# Reshaping a minibinder against shark and ray leptin

The binder covers a two-part surface on leptin from Elasmobranchii, the sharks and rays. One part is an extended stretch of chain whose backbone can pair with another strand. Beside it lies a patch of helix and loop rich in phenylalanines, with arginine at its edge. The starting design, a 66-residue minibinder, meets this surface with a strand, two helices and their adjoining loops.

Target sequence: MRSFALPAWTVLCMLVPLCSGRATVTERIIRDTRLLAQTIISRVQELNNQFKPSPSLVISGLDLIPEPLRETNVENLGTVDEALGCFIESLSTLQMDNSMQVQTDVKNLKVLVKSLATSYGCSSSRCEKAHHLKRFLRRNSAFIFTIRHVVLDRLQKYLNRLLRTLDNPRSCRAS

Starting binder: QKDKNKLYLFLLDDDDDEDLEEKELSLYIQLKEFWKEIKDEKNSAFVLDIKNFLKSFRKKYGIPKV

Here is the predicted structure of the unmutated complex.
């Protein structure tokens, strides 16, 4: 027995590891989001290793497909959620047999990012350009393998930048 | 490298729905002439797309391969 008495509830709290050092729910979601993003990056790299960029092609008109996050513009998690929606629309419209797992993984990633966006007070909307994107992709179906390669390359680069955003997530609530 | 033998491809936009046959023919002429320059690029998504497009166009319009 200690030389001074402590209340029993004080001793119980000190002995329950759940009172200290435990990751919050938000911290666990960030960890899961990072792991899934890293998994998607690896899968996309494996898929794109089948094809090389063509040194003979300069392609334009791909502005509807989300571009990688820029270092000078810190994207909020709501913007990330919207961009993932546009990637999902692109992958769904292209319907490549060997990309179905990537599409499923991005859908799951979007659920996690949406949860984080809510936790940080960030609003998000659907991919507003989804109808335009579907029509554009179907019109250019003659270049389906080229466009798929670009979509997957942009997705991989976007997710690499998302990992940096997850290191220091920004609140969207007013300071 | 890169400058003399490049194809500058502008993907179709919404605005020109009514000209699809003219654009398809223009694309065929352009890609048929460029095919000789690119056909030997290994593991190229672009080469695969062009190959499929030229084959599909010839089949659609009854054009023999030359």
């Amino acid at each position: 027995m200690r030389s001074f008495a402590l209340p029993a509830w004080t001793v119980l709290c000190m002995l329950v590891p759940l009172c200290s050092g435990r990751a919050t729910v938000t911290e666990r979601i960030i960890r899961d989001t990072r792991l899934l993003a890293q998994t998607i990056i690896s899968r996309v790299q494996e898929l794109n290793n089948q094809f090389k960029p063509s040194p003979s092609l300069v392609i334009s008109g791909l502005d509807l497909i989300p571009e990688p996050l820029r270092e000078t513009n810190v994207e909020n998690l709501g913007t990330v959620d919207e961009a993932l929606g546009c990637f999902i629309e692109s992958l769904s419209t292209l319907q490549m047999d060997n990309s179905m797992q990537v599409q499923t993984d991005v859908k799951n990633l979007k659920v996690l990012v949406k949860s984080l966006a809510t936790s940080y007070g960030c609003s998000s909307s659907r991919c507003e350009k989804a109808h335009h994107l579907k029509r554009f992709l179907r019109r250019n179906s003659a270049f389906i393998f080229t466009i798929r390669h670009v979509v997957l390359d942009r997705l991989q680069k976007y997710l690499n930048r998302l990992l940096r955003t997850l290191d220091n997530p920004r609140s969207c609530r007013a300071s | 490298q890169k400058d003399k033998n490049k194809l500058y491809l502008f993907l179709l936009d919404d605005d020109d729905d009514e000209d699809l046959e003219e654009k398809e023919l223009s694309l065929y002429i352009q890609l048929k002439e460029f095919w000789k320059e690119i056909k030997d690029e290994k593991n190229s998504a672009f080469v695969l797309d062009i190959k499929n497009f030229l084959k599909s166009f010839r089949k659609k319009y009854g054009i023999p391969k030359v």

All structures and changes in binding described here are computed by a model, not measured. Each candidate adds substitutions to the baseline, meaning the best design so far. Substitutions always belong to the binder, and leptin's residues are marked as the target's.

## 1. What does L11->F + D14->E + D17->N + E41->D do?

The modelled interaction gets weaker, so the starting design remains the baseline. F11 fills the same largely hydrophobic site as L11, and E14 keeps a backbone hydrogen bond to target R139. Neutral N17, however, loses the salt bridge to that arginine. D41, one carbon shorter than glutamate, gives up hydrogen bonds to target S54 and S56. Either polar loss could contribute.

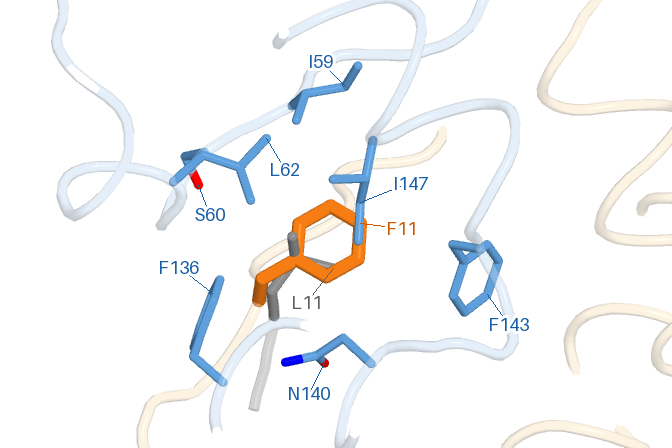
L11->F is shown near target I59, F136, F143 and I147, with the old side chain gray, the new one orange and target residues blue. Throughout, dashed lines are the polar contacts of just the one model drawn; the discussion ignores those that don't recur across predictions.

## 2. How does N5->K + K6->I + F10->Q fare?

This candidate ranks higher and becomes the baseline. Just before the binder's strand, I6 retains packing against target V58, a natural hydrophobic partner, while dropping lysine's contacts with target P55 and S56. On the strand, Q10 adds a hydrogen bond to target S60 that phenylalanine cannot form. Position 5 stays marginal. Better-matched chemistry at 6 and 10 may explain the gain.

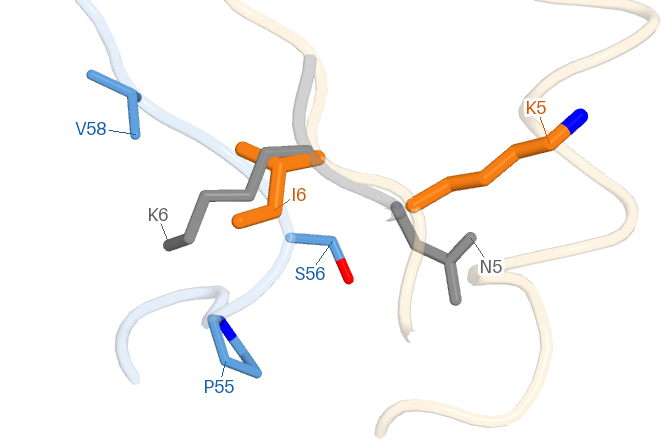
K6->I and N5->K are shown with target P55, S56 and V58.

## 3. What follows from L12->S + Q30->L + N43->G + I50->V?

The set is predicted to improve binding and is carried forward. Loop positions 12 and 43 keep their backbone hydrogen bonds to target N140 and K52, respectively, while helix positions 30 and 50 make no lasting contact. Binder D13 gains packing on target F136, but Q10 loses its bond to target S60, and L11 its contact with target L62. These contacts do not clearly explain the improvement.

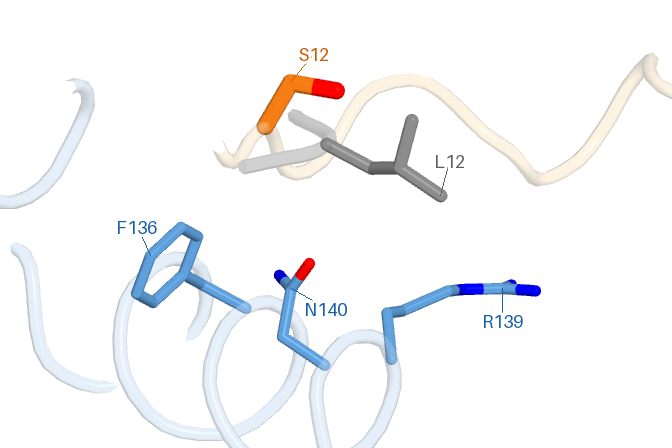
L12->S appears beside target F136, R139 and N140.

## 4. Where does K5->V + D16->N + E41->Y + K42->L rank?

It ranks far lower and is discarded. In the loop between the binder's helices, Y41 only grazes target S56, whereas glutamate bonds to both target S54 and S56. Binder L9, L31 and F34 also lose packing, suggesting a wider disturbance. New contacts, including a backbone bond from V5 to target S56, apparently cannot compensate. Positions 16 and 42 contribute little contact before or after.

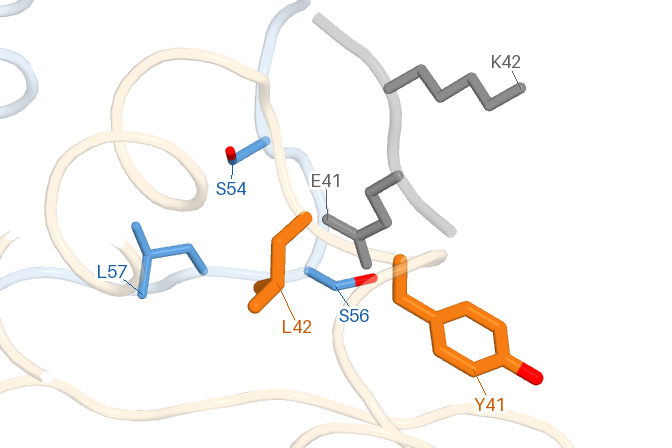
E41->Y and K42->L are shown near target S54, S56 and L57, with the old binder laid onto the new pose.

## 5. What happens with Y8->M + F34->Y + G43->A + L48->A?

The modelled interface deteriorates, and the baseline stays. On the second helix, L48 spans target F51 and F145, but the small alanine reaches only the latter. On the first helix, Y34 loses phenylalanine's contact with target S56. M8 and A43 preserve their predecessors' contacts, so reduced packing is a plausible cause.

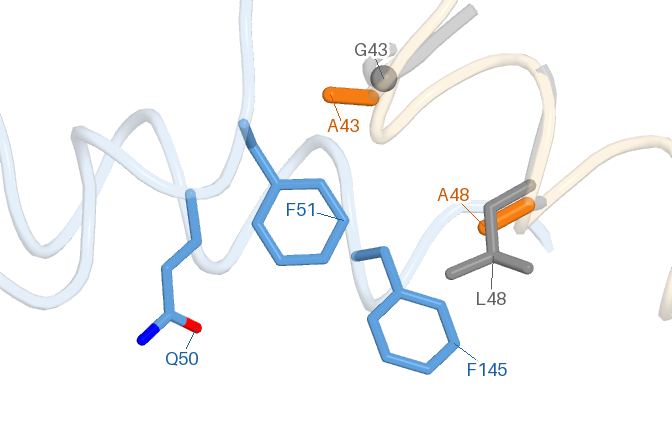
G43->A and L48->A are drawn with target Q50, F51 and F145.

## 6. How does Q10->D + E37->Y + I38->V + S44->E affect the design?

By the model, this candidate is far less likely to bind, and it is dropped. It cannot be placed reliably on leptin, so its contacts are unknown. In the baseline, Q10 brushes target S60, I38 brushes target S56, and S44 lies near target F51, K52 and S54. E37 has no stable partner. Such light contacts do not explain so large a fall.

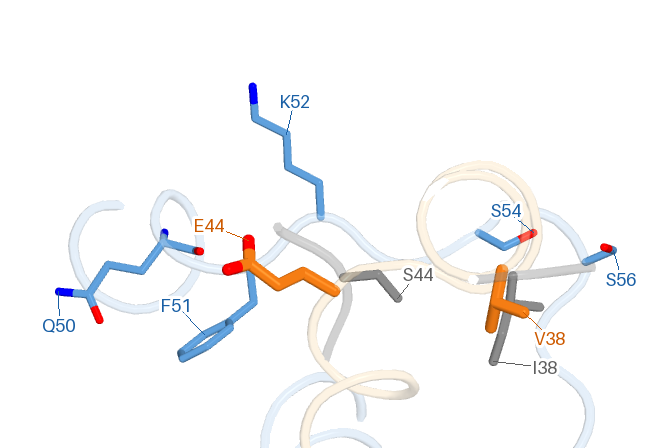
S44->E and I38->V are shown with target Q50, F51, K52, S54 and S56.

## 7. What comes of Q1->N + Q10->D + I38->V + S44->E?

The combination is predicted to impair binding and is not kept. Loop residue E44 gains packing on target K52 and S54 and a hydrogen bond to that serine, while the other substituted positions remain peripheral. Elsewhere, binder S12 and D13 lose contacts with target N140 and F136, and binder K23 approaches the similarly charged target R139. A local gain may be outweighed by costs elsewhere.

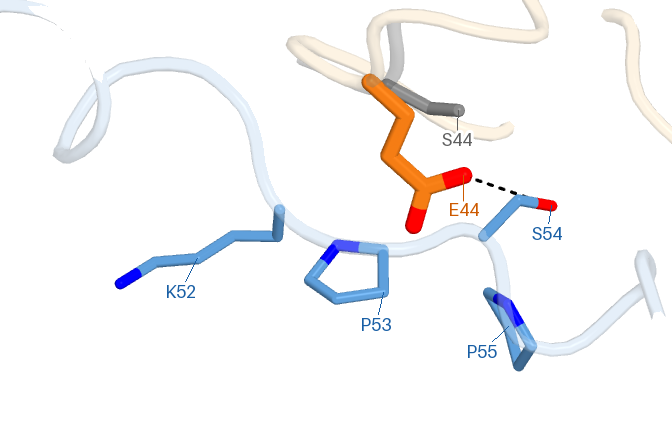
S44->E is drawn beside target K52, P53, S54 and P55.

## 8. What is the effect of S12->G + D13->A + D16->E?

The ranking is about the same, and the baseline is retained. In the loop after the strand, G12 loses the backbone bond to target N140, A13 loses most of the contact with target F136, and E16 has no steady partner. The original contacts therefore seem to contribute little.

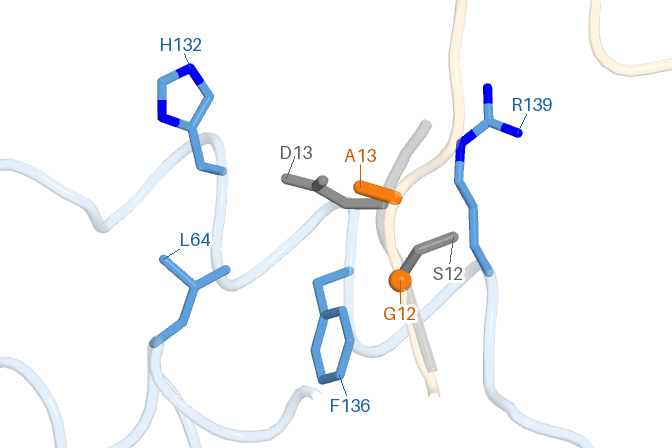
D13->A and S12->G appear with target L64, H132, F136 and R139.

## 9. How does L7->M + G43->Q + A45->N + F53->Q compare?

It ranks far below the baseline and is rejected, with no dependable bound arrangement to inspect. In the baseline, A45 rests against target F51 and F145, and F53 against target A142. Polar amides plausibly suit these nonpolar surfaces poorly. However, L7 and G43 both make backbone bonds to leptin, and disturbing them could also matter.

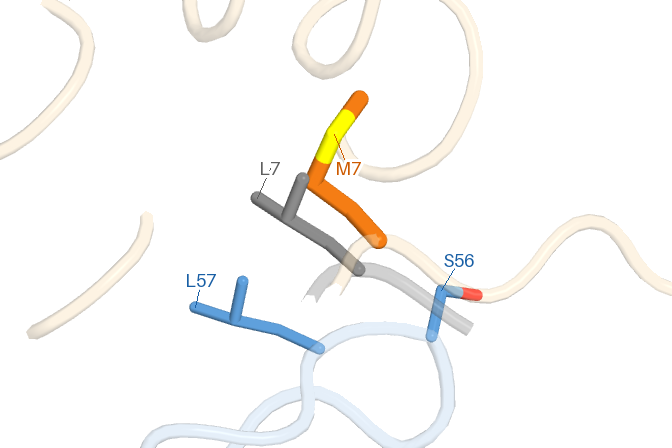
L7->M is shown next to target S56 and L57.

## 10. What does Y8->I + L27->K + L48->V + D49->E change?

The modelled interaction gets much weaker, so none of these is kept. V48 loses both target F51 and F145, and I8 only skims target V58. K27 still lies against target F143 but brings a charge to a hydrophobic contact. E49 preserves aspartate's hydrogen bonds, yet binder L11, G43 and A45 each lose a contact. An intact polar network apparently cannot make up for a poorer fit around it.

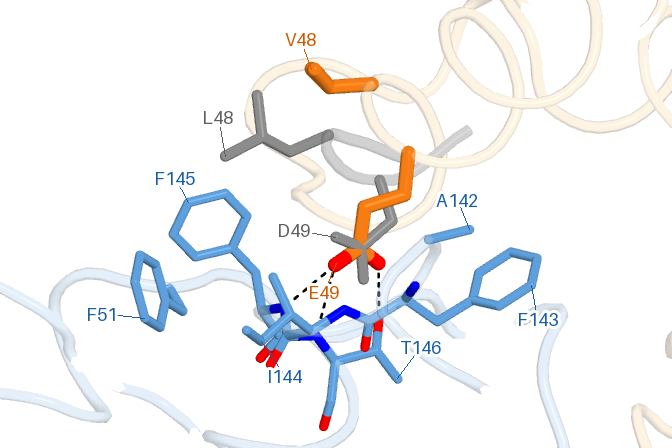
D49->E and L48->V are drawn with target F51 and A142 through T146.

## 11. Where does Q10->D + D19->T + E37->Y + V66->E lead?

The modelled interface improves, making this the new baseline. D10 lightly touches target S60 and G61, and the other new residues have no lasting target contact. Binder L11 takes over from S12 in bonding to target N140, and the backbone of E18 bonds to target R139, although K23 brings a positive charge near that arginine. The benefit may be indirect, through a loop adjustment, and cannot be assigned to one substitution.

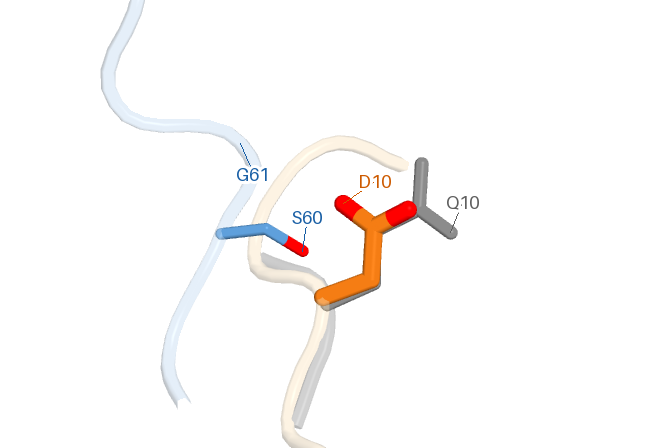
Q10->D appears alongside target S60 and G61.

## 12. What results from D3->K + I38->V + S56->K?

Predicted binding is essentially unchanged, and the baseline stands. Binder positions 3 and 56 do not engage leptin, while V38 grazes target S56 just as isoleucine does. Added contacts from binder D13 and E41 bring no evident benefit. With D10, Y37 and V38 all tolerated in other combinations, S44->E becomes the leading suspect in candidates 6 and 7, though it is not tested alone.

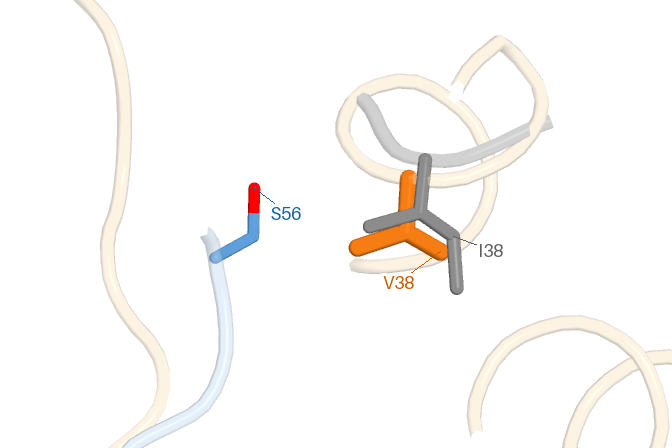
I38->V is shown with target S56.

## 13. How does the model judge K4->N + D15->Y + K65->E?

This candidate ranks about level with the baseline and is not adopted. All three positions lie in loops without stable target contacts, before or after. That probably explains why even a charge reversal and a new aromatic ring make little difference.

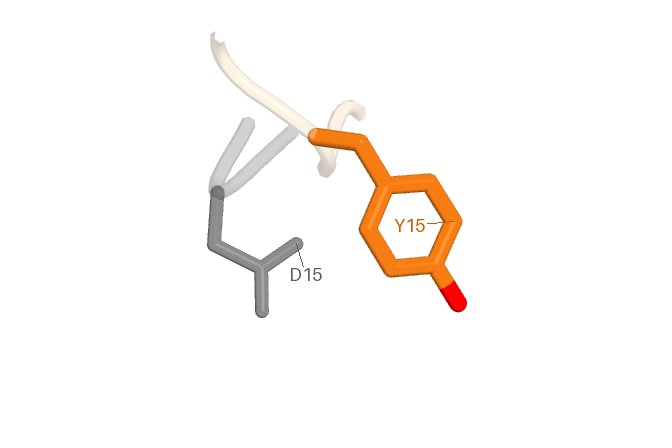
D15->Y is shown with no target residue close enough to draw.

## 14. What happens after L9->I + D10->Q + E18->W + K23->L?

The design is less likely to bind, by the model, and is set aside. I9 keeps the strand pairing and packing, Q10 stays marginal, and W18 retains the backbone bond to target R139. On the first helix, L23 cannot make lysine's hydrogen bonds to target N140 and the backbone of target R139. Losing these, along with contacts from binder L11, L31 and F46, may outweigh the relief of charge repulsion.

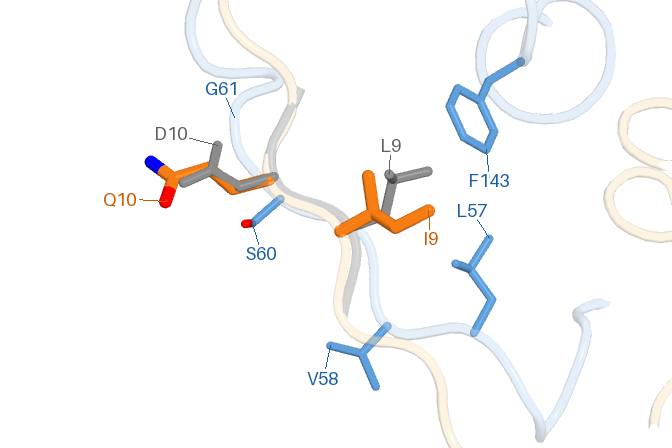
L9->I and D10->Q are drawn with target L57, V58, S60, G61 and F143.

## 15. How does D13->K + I29->E + V47->A turn out?

These substitutions are predicted to impair binding severely, and the baseline holds. The model finds no trustworthy placement on the target. Lysine at loop position 13 might repel nearby target R139. I29 and V47 make no steady target contact, but replacing them could unsettle the binder's helices. Without new contacts to examine, both ideas remain conjecture.

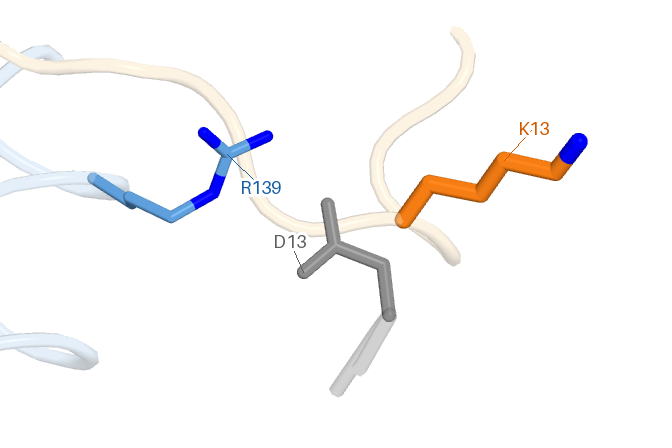
D13->K is shown near target R139, with the candidate laid onto the earlier design's pose.

## 16. What does I6->K + S26->G + G43->N + A45->P bring?

The modelled interaction stays about as strong, so the baseline is unchanged. At the start of the second helix, where proline is often tolerated, P45 keeps target F51 and F145 and also reaches target T146 and H149. Meanwhile, K6 loosens the contact with target V58, and K23 loses its bond to target N140. N43 keeps its backbone bond, and G26 stays off the interface. Gains and losses may cancel.

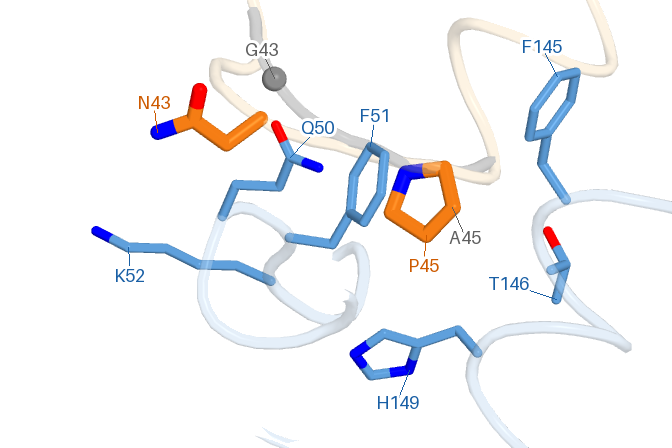
A45->P and G43->N appear with target F51, K52, F145, T146 and H149.

## 17. How does E41->K + G43->A + A45->S + L48->F rank?

It ranks far lower and is not carried forward. K41 loses all of glutamate's contacts with target S54, P55 and S56, and A43 loses the backbone bond to target K52. Both S45 and F48 keep target F145 but lose target F51. Binder E18 and D49 also give up hydrogen bonds. The combined damage around the start of the second helix probably accounts for the drop.

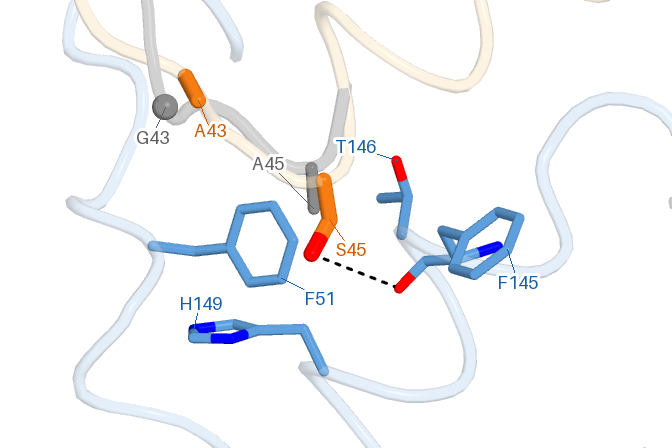
A45->S and G43->A are drawn with target F51, F145, T146 and H149.

## What this target wants from a binder

The best design is candidate 11, which also carries the substitutions of candidates 2 and 3. It ranks far above the start, and its interface is predicted with confidence.

Final binder: QKDKKILYLDLSDDDDDETLEEKELSLYILLKEFWKYIKDEKGSAFVLDVKNFLKSFRKKYGIPKE

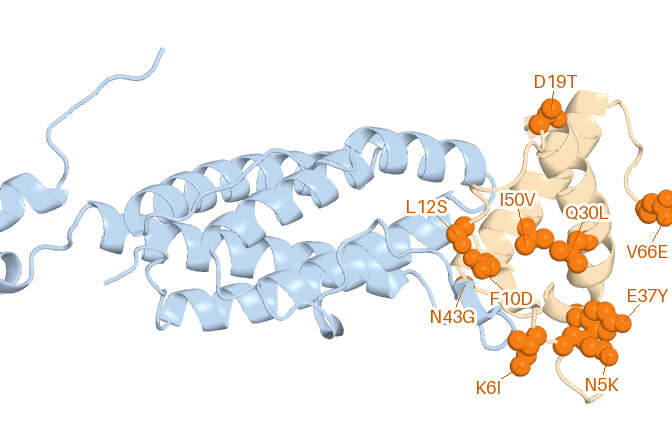
The final complex shows the target in pale blue and the binder in pale orange, with side chains that differ from the start as orange spheres.

The predictions favor a binder strand that pairs, through the backbones of L7, L9 and the adjoining L11, with target S56, V58 and S60. Hydrophobic side chains surround this pairing. Binder I6 and Y8 cover target V58, while L9, L11, L27, L31 and F46 converge on target F143. Target F51 and F145 appear best served by a compact nonpolar residue at 45, alanine or proline, together with leucine at 48.

The favored polar anchors are binder E41, which reaches target S54 and S56, and D49, which bonds to the backbone of target I144 through T146. Binder K23 may add support near target N140.

The predictions disfavor combinations that replace E41 or L48, put polar residues at 27, 45 or 53, or introduce glutamate at 44 or lysine at 13. Because substitutions come in groups, these preferences are inferences. The candidates that rank higher all preserve the central contacts and alter the residues around them.